Client: The target is a DinB superfamily protein from Sphingobacteriaceae, possibly a single domain of it.

Target sequence: MKDQHNTYIFRHIRTAILAFTEALTLKQLNEIPTGFNNNIIWNLGHLVATDQRILYIRSGLQPPVSSEFIGKYQKGTKPEFLIEEKEAIEIKRLLLWSVDRLEEDYNNKIFVNYEEWTTPYGNTISTFEEALAFLPFHEGLHRGAIIALKRHL

Starting 93-residue minibinder: DDDDFSEEEFKEILKEFSELYKEFAKKAREEGATTKEELLEVLFEFMEEYEDDEEDYNLYASFGFIYFIINQYVSGKIKSLDDVDDDGSFLER

Here is the predicted structure of the unmutated complex.
Amino acid sequence: MKDQHNTYIFRHIRTAILAFTEALTLKQLNEIPTGFNNNIIWNLGHLVATDQRILYIRSGLQPPVSSEFIGKYQKGTKPEFLIEEKEAIEIKRLLLWSVDRLEEDYNNKIFVNYEEWTTPYGNTISTFEEALAFLPFHEGLHRGAIIALKRHL
Amino acid sequence: DDDDFSEEEFKEILKEFSELYKEFAKKAREEGATTKEELLEVLFEFMEEYEDDEEDYNLYASFGFIYFIINQYVSGKIKSLDDVDDDGSFLER
Repeated sequence: MKDQHNTYIFRHIRTAILAFTEALTLKQLNEIPTGFNNNIIWNLGHLVATDQRILYIRSGLQPPVSSEFIGKYQKGTKPEFLIEEKEAIEIKRLLLWSVDRLEEDYNNKIFVNYEEWTTPYGNTISTFEEALAFLPFHEGLHRGAIIALKRHL
Repeated sequence: DDDDFSEEEFKEILKEFSELYKEFAKKAREEGATTKEELLEVLFEFMEEYEDDEEDYNLYASFGFIYFIINQYVSGKIKSLDDVDDDGSFLER
């Protein structure tokens, strides 16, 4: 297994999510359909915020994505304001940029220690490799949320 | 609802992915793959078989699930690739 293949699935999922949402307008990205507590643009930002927390913060590292961004989209947040076009473009840029940066950081071997945690599903993530393996699955779960949101637009 | 799924929601998602996972597990058994490297080779070959599917989004989420299970198996958190049940009980160990 080559190091660049460790992020292959991760990058492909994000590319597919971007393609799936490409035709959506800013209004649609911001829409919170009846019965939902968030929107598509929040889910896109959440994917970035989650990988930064689970991979970098849990490794005792300063995430390359700003703390302001992470605080806006991390677990427990929700859309409180309409997102302007500039921010939507930035979120979409970060979705791929963060994978590029992760691949670089992984190849530079900066992930040395990992703070263990247990997911809401009951499984324990004890190492960086386990965290890296968990994220594509977590992103697949949020893909389901995005599809459901899109169906109600 | 916003960023994490309950145990019950997780089990519903597992049912959605189970058909593709079972195809992967069958292929892995047929090839005698047991090490992380061997299982990942099987996964990448498996992904190539679906390269042109229009539902790539669903497909790659399922591959993410399979990749996660490979790591659980290799780390010893599950004992067999056949222990992945639709109800998610294999994760409670």

What is the site like?

Consultant: It is mostly helical, with hydrophobic target residues such as I9, F137, L141 and I147, charged ones such as E130 and R143, and a strand around N123. All structures and binding effects here are computed and would need testing in the laboratory. Each candidate mutates the baseline, the best binder so far.

Client: Binder D3 touches target K75 and G76, helical G64 grazes target I9, P136 and F137, and binder K77 bonds to target T124 and E130. True or false: D3S, G64V and K77E together change predicted binding very little.

Consultant: False; it deteriorates sharply, and no reliable pose emerges. Valine may crowd the interface, and glutamate may repel target E130, but these effects can't be separated.

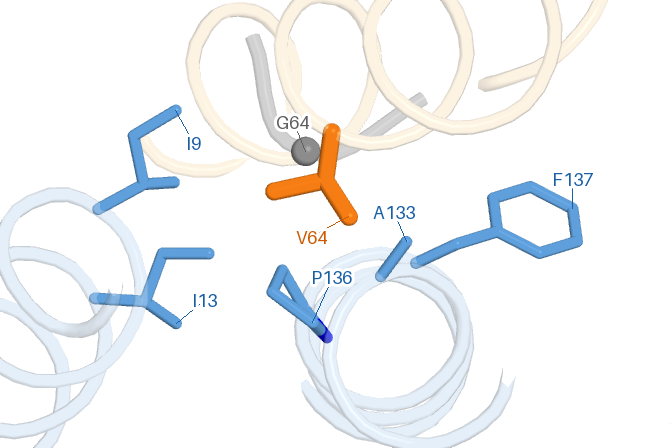
G64V, laid onto the earlier pose near target I9, P136 and F137, with the old side chain gray, the new orange and target residues blue. Each close-up shows one of several predicted models, with close polar atoms joined by dashes; the discussion ignores those that don't recur across predictions.

Client: Would L43F and Q72M make the binder better? Both sit in helices, L43 grazing target I9 and Q72 making no steady contact.

Consultant: Probably, yes, by a large predicted margin, so this becomes the baseline. F43 packs against target I9, the pose shifts, and binder M47 and E51 reach target H12. The ring may fill space better, though M72, without steady contact here, could also contribute.

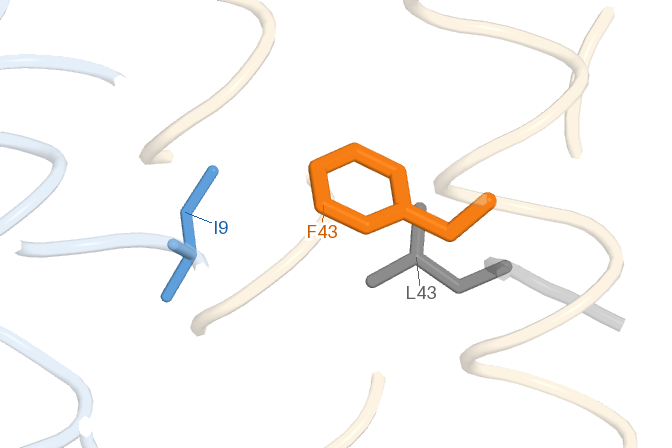
L43F beside target I9.

Client: Binder L14 has no steady contact, F44 rests on target Y8, and loop residue Y57 meets target I147, A148 and R151. What's the predicted effect of L14A, F44Y and Y57P?

Consultant: Positive, and all three carry forward. Y44 spans target Y8 and I9, P57 keeps only target I147, and binder K77 hydrogen-bonds to target T124 and S126. Proline may stiffen the loop, but no mutation is isolated.

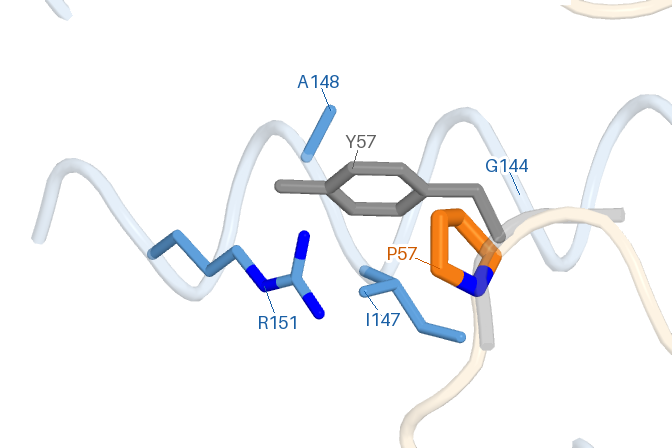
Y57P near target I147, A148 and R151.

Client: Binder F17 and F65 lie against target F137, while Y67 covers target I9, A133 and P136 and bonds to the target's N6 backbone. True or false: F17V, F65M and Y67L hardly alter predicted binding.

Consultant: False; it deteriorates. M65 still reaches target F137, but V17 doesn't, and L67 loses target A133 and the hydrogen bond. Removing these rings probably leaves the helices fitting less snugly.

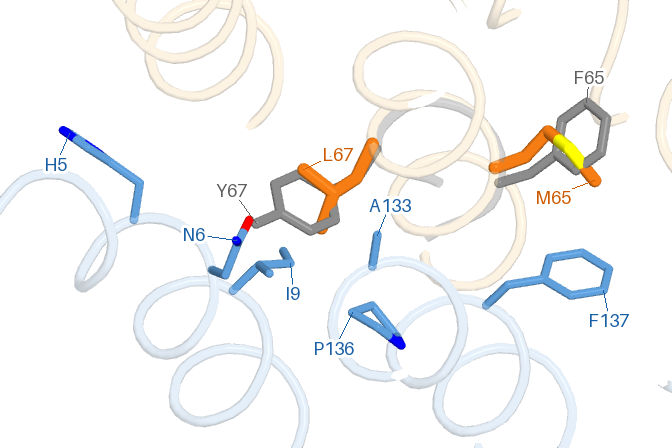
Y67L and F65M near target N6, I9, A133, P136 and F137.

Client: Would D2F, F43L and M72R help? Binder D2 brushes target K75, F43 sits on target I9, and M72 now leans on target E130.

Consultant: Probably not; predicted binding looks unchanged, so the baseline stays. L43 only grazes target I9, and R72 bonds to the target's T124 backbone while binder K77 loses its hydrogen bonds there. Gains and losses may cancel, or F43 may be dispensable.

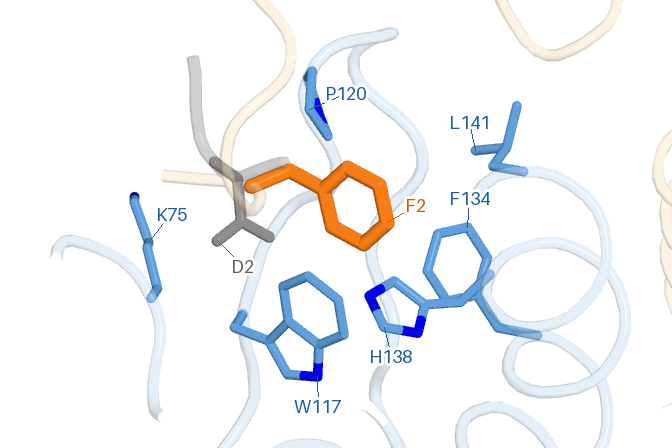
D2F near target K75, W117 and P120.

Client: What is the expected effect of D4Q, F43M and S75N? Binder D4 has no steady partner, F43 contacts target I9, and S75 skims target E130.

Consultant: Negative. Q4 gains a hydrogen bond to target N38, but M43 scarcely reaches target I9, and binder Y44, E51 and E55 lose target I9, H12 and F20, respectively. That wider loosening may matter more than the missing ring.

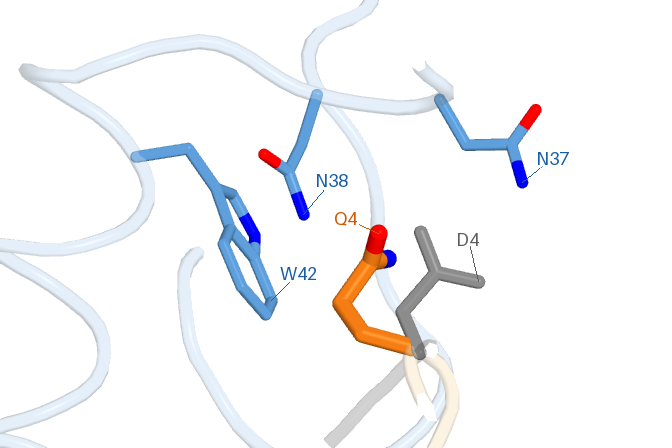
D4Q near target N37, N38 and W42.

Client: In the binder's loops, F5 touches target L141 and P57 touches target I147. True or false: F5P with P57L leaves predicted binding much the same.

Consultant: False; it worsens. P5 adds target Y121 and L57 adds target G144 and R151, while binder Y44 slips off target I9. Extra contacts don't guarantee improvement; moving a proline from one loop to another may disturb their shapes.

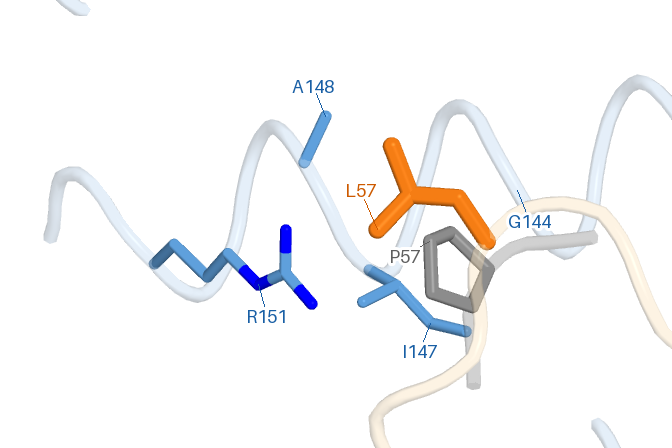
P57L near target G144, I147 and R151.

Client: Binder Y44 covers target Y8 and I9, and F90, in the tail, rests on target N123. Would Y44L and F90G improve things?

Consultant: Probably not; the prediction looks worse. L44 retains only target Y8, and G90 has no steady contact. Each trades a broad ring for less surface, so either could be responsible.

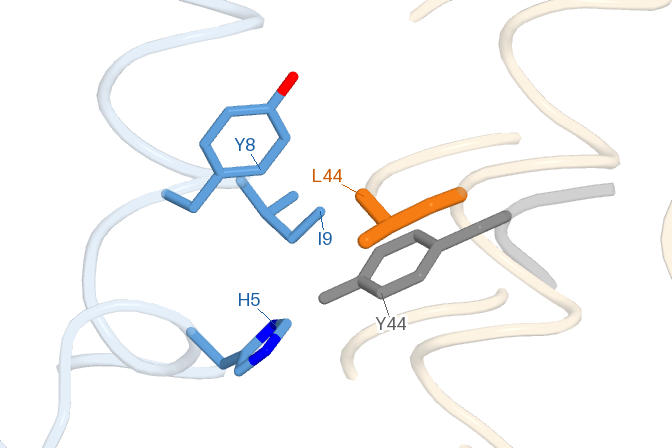
Y44L near target H5, Y8 and I9.

Client: Binder F10 meets target Y121, and loop residue E51 hydrogen-bonds to target H12. How do F10L and E51L affect modelled binding?

Consultant: Negatively. L10 keeps target Y121, but L51 leaves target H12, and binder Y44 again loses target I9. Leucine cannot replace glutamate's hydrogen bond, which is a plausible cause.

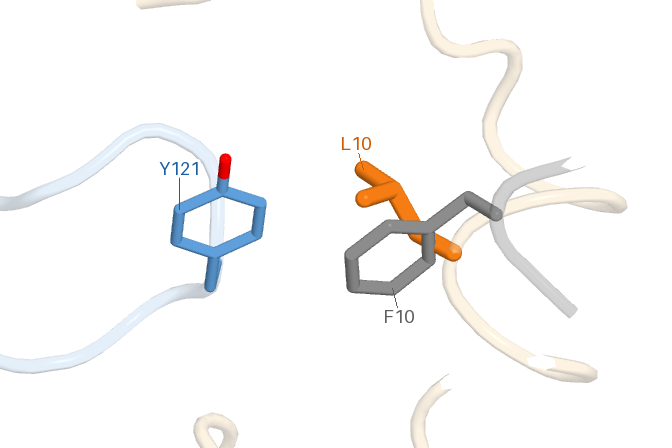
F10L beside target Y121.

Client: Binder F10 touches target Y121, S89 has no steady partner, and F90 touches target N123. True or false: F10Y, S89K and F90Y make little predicted difference.

Consultant: False; binding is predicted to improve, giving a new baseline. Y10 reaches target F137 as well as Y121, K89 brushes target Y121, and Y90 stays on target N123. Tyrosine keeps the ring and adds a hydroxyl, which may suit these partly polar surroundings, though the credit is shared.

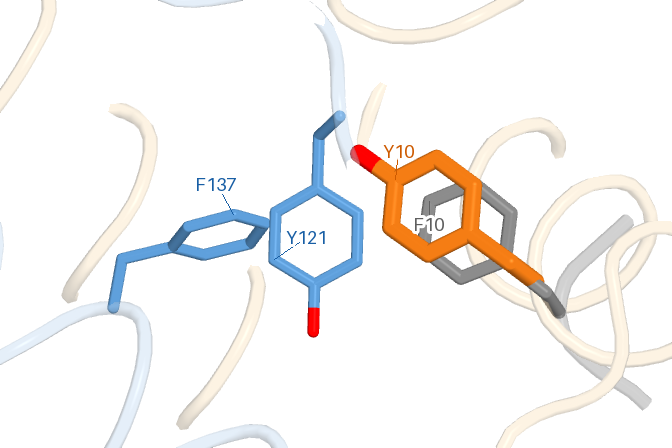
F10Y beside target Y121 and F137.

Client: Would D1S and D82N help? Both are in binder loops, D1 grazing target K75 and D82 lacking steady contact.

Consultant: Probably not; the computed result looks unchanged. Neither new residue holds on to the target, so these charges seem to contribute little.

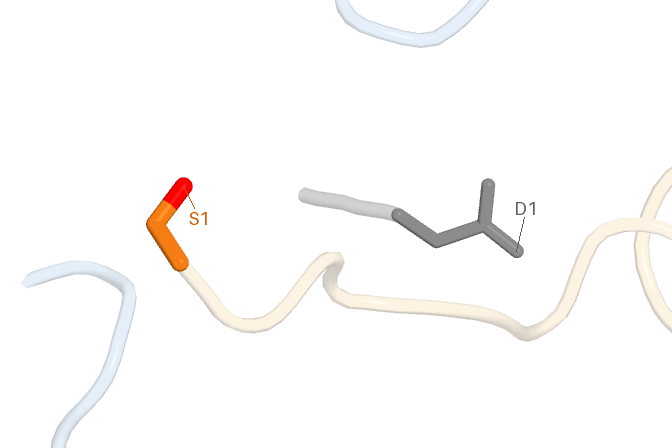
D1S, with the old binder laid onto the new pose and no target residue near enough to draw.

Client: What's the predicted effect of F5Y, F43W, P57A and Y67N? Binder F5 touches target L141 and A145, F43 target I9, and P57 target G144 and I147. Y67 covers target I9, A133 and P136 and bonds to the target backbone.

Consultant: Strongly negative. Y5 and N67 form new hydrogen bonds and W43 reaches target H5, but N67 loses target P136, A57 loses target G144, and binder Y44 and M47 leave target I9. The new bonds apparently cannot repay the disrupted packing.

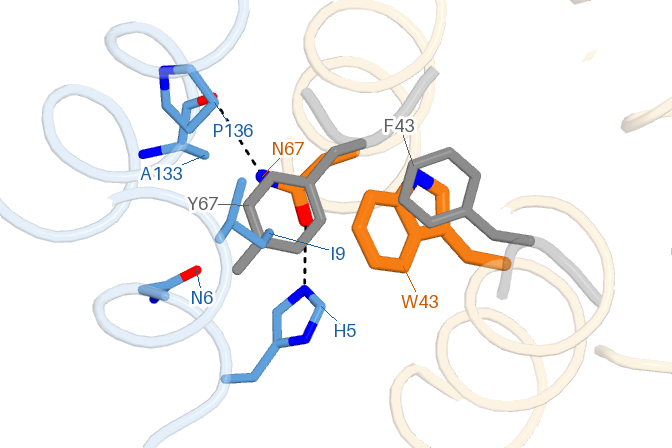
Y67N and F43W near target H5, I9, A133 and P136.

Client: Binder D3 now hydrogen-bonds to target H46, H138 and H142, E55 meets target F20 and R151, and K77 bonds to target T124, S126 and E130. True or false: D3S, E55Q and K77P barely move the prediction.

Consultant: False; it deteriorates greatly. S3 and P77 have no steady contacts, and Q55 keeps only its backbone bond to target R151. Both candidates replacing D3 and K77 fare very badly, suggesting that at least one is an anchor.

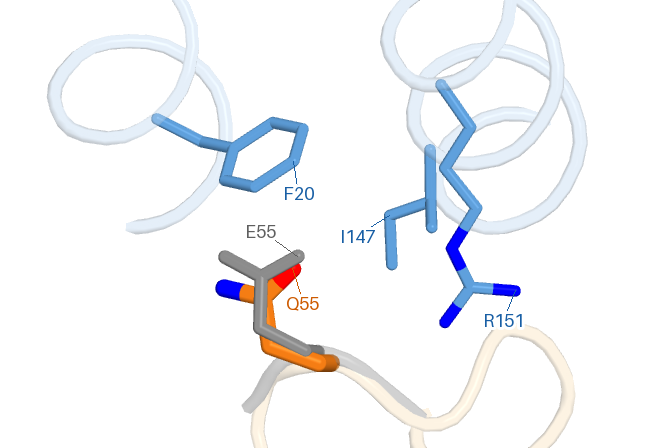
E55Q near target F20, I147 and R151.

Client: Would D1S, D2L and S62G make the binder better? D1 skims target K75, D2 rests against it, and helical S62 has no steady contact.

Consultant: Probably not; it looks unchanged in the prediction. L2 merely brushes target G76, and S1 and G62 make no lasting contact, so little seems to be at stake in this pose.

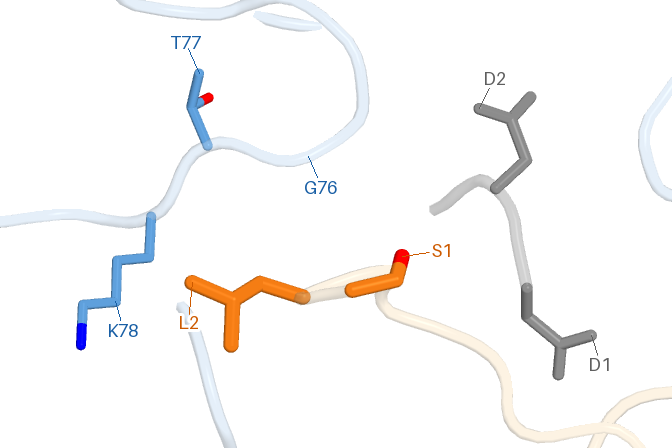
D2L and D1S near target G76, T77 and K78, with the old binder laid onto the new pose.

Client: Binder Y44 lies across target Y8 and I9, and helical N71 touches target A133. What's the expected effect of Y44M and N71F?

Consultant: Negative. M44 loses target I9, as leucine did. F71 adds target E129 and E130, but binder Y67 leaves target P136 and binder F17 leaves target F137. A bulky ring may fit poorly beside those acidic residues.

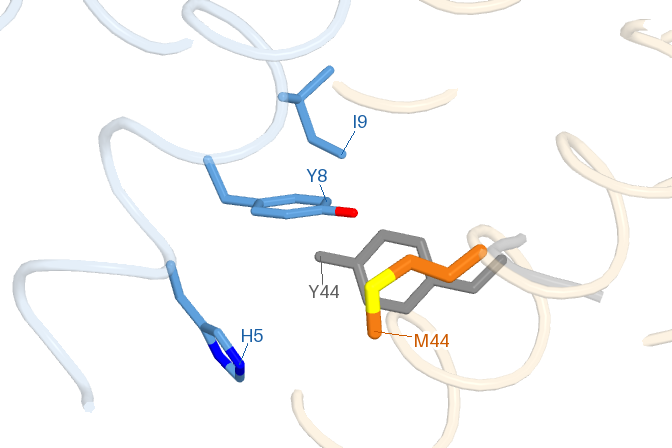
Y44M near target H5, Y8 and I9.

Client: In the binder's first helix, Y10 touches target Y121 and F137, and F17 also touches F137. True or false: Y10F and F17V change predicted binding very little.

Consultant: True, and the baseline stays. Both positions lose target F137, while binder A61 picks it up. So Y10's hydroxyl looks dispensable, and the earlier loss involving F17V more likely arose from F65M or Y67L.

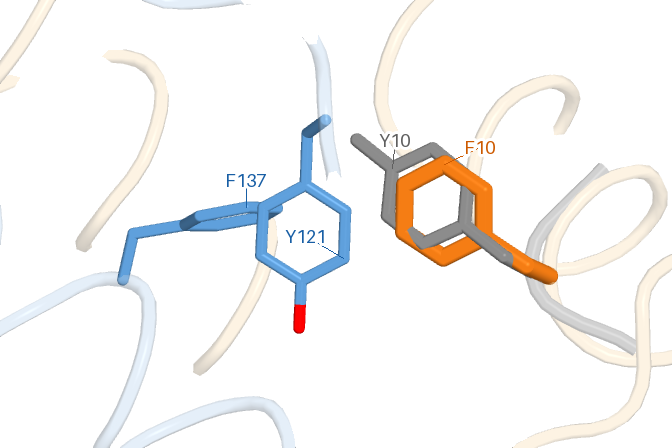
Y10F beside target Y121 and F137.

Client: Would D1S, D2L, K22R and D56S help? Binder D1 and D2 lie by target K75, K22 has no steady contact, and loop residue D56 grazes target R143 and I147.

Consultant: Probably, yes; predicted binding improves, and these carry forward. L2 settles on target Y121, while binder D52 and E54 form salt bridges with target R143 and K150, respectively. D1S and D2L brought no gain alongside S62G, so D56S may be helping the acidic loop rearrange, though it isn't isolated from K22R.

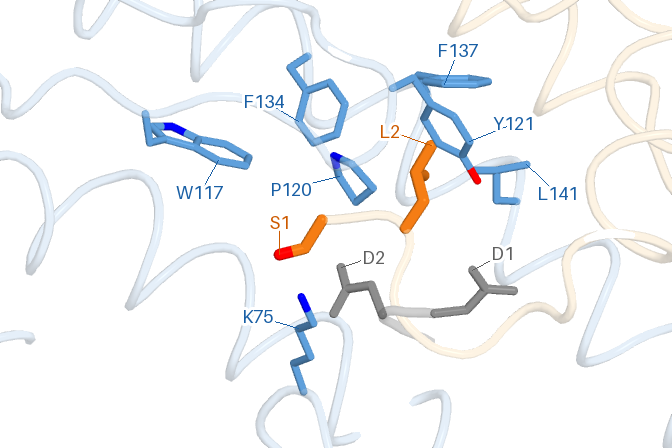
D2L and D1S near target K75, P120 and Y121, with the old binder laid onto the new pose.

Client: Binder E16, I69 and I78 have no steady target contacts. What's the predicted effect of E16D, I69M and I78L?

Consultant: Neutral. M69 grazes target N123 and binder D3 pairs with target K75, while binder Y90 loses target N123 and T124. These conservative mutations seem only to reshuffle peripheral contacts.

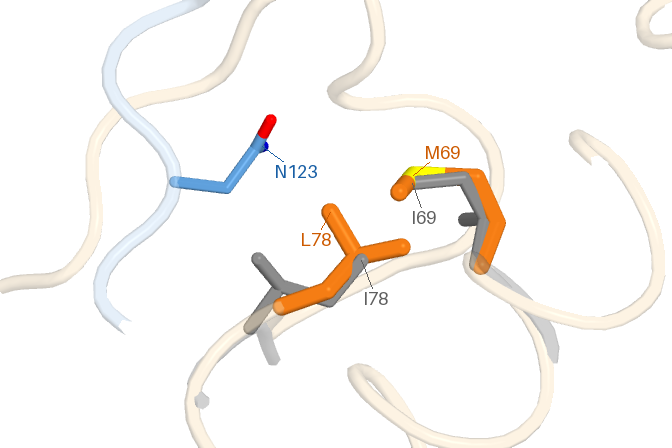
I69M and I78L, with target N123.

Client: Which design is best overall?

Consultant: The baseline that gained D1S, D2L, K22R and D56S. It is predicted to bind far better than the start, with a confidently modelled interface.

Its sequence: SLDDFSEEEYKEIAKEFSELYREFAKKAREEGATTKEELLEVFYEFMEEYEDDEESPNLYASFGFIYFIINMYVSGKIKSLDDVDDDGKYLER

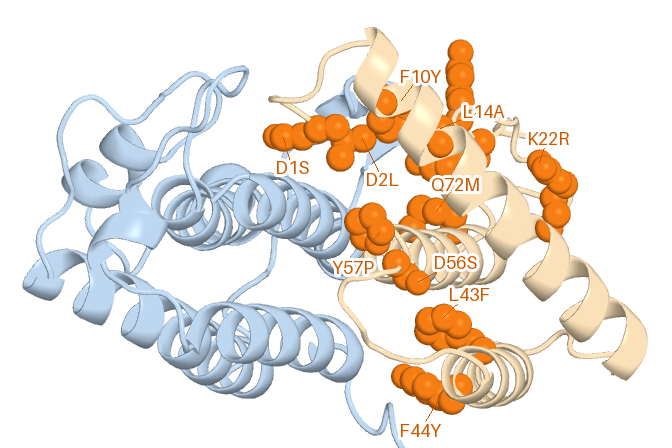
The final complex, with the target pale blue, the binder pale orange and side chains that differ from the start as orange spheres.

Client: What does this target want from a binder?

Consultant: The predictions favor aromatic packing bordered by charged contacts. Binder Y44 and Y67, joined by F43, gather around target I9, and many poorer candidates lose Y44's contact there. Binder F65 and F68 cover the target's F137 and A133 patch, F5 covers target L141, and P57 meets target I147. In the binder's tail, Y90 lies along target N123.

Around that core, they favor binder D3 facing the target's histidines, K77 facing target E130, and acidic binder residues 52 and 54 facing target R143 and K150. Binder positions 1, 17 and 82 look tolerant.

They disfavor smaller, nonaromatic side chains at binder 44 and 67, replacing D3 and K77 together, and possibly a hydrophobic residue at 51 or added bulk at 64 and 71. Because the mutations come in groups, each of these preferences remains an inference.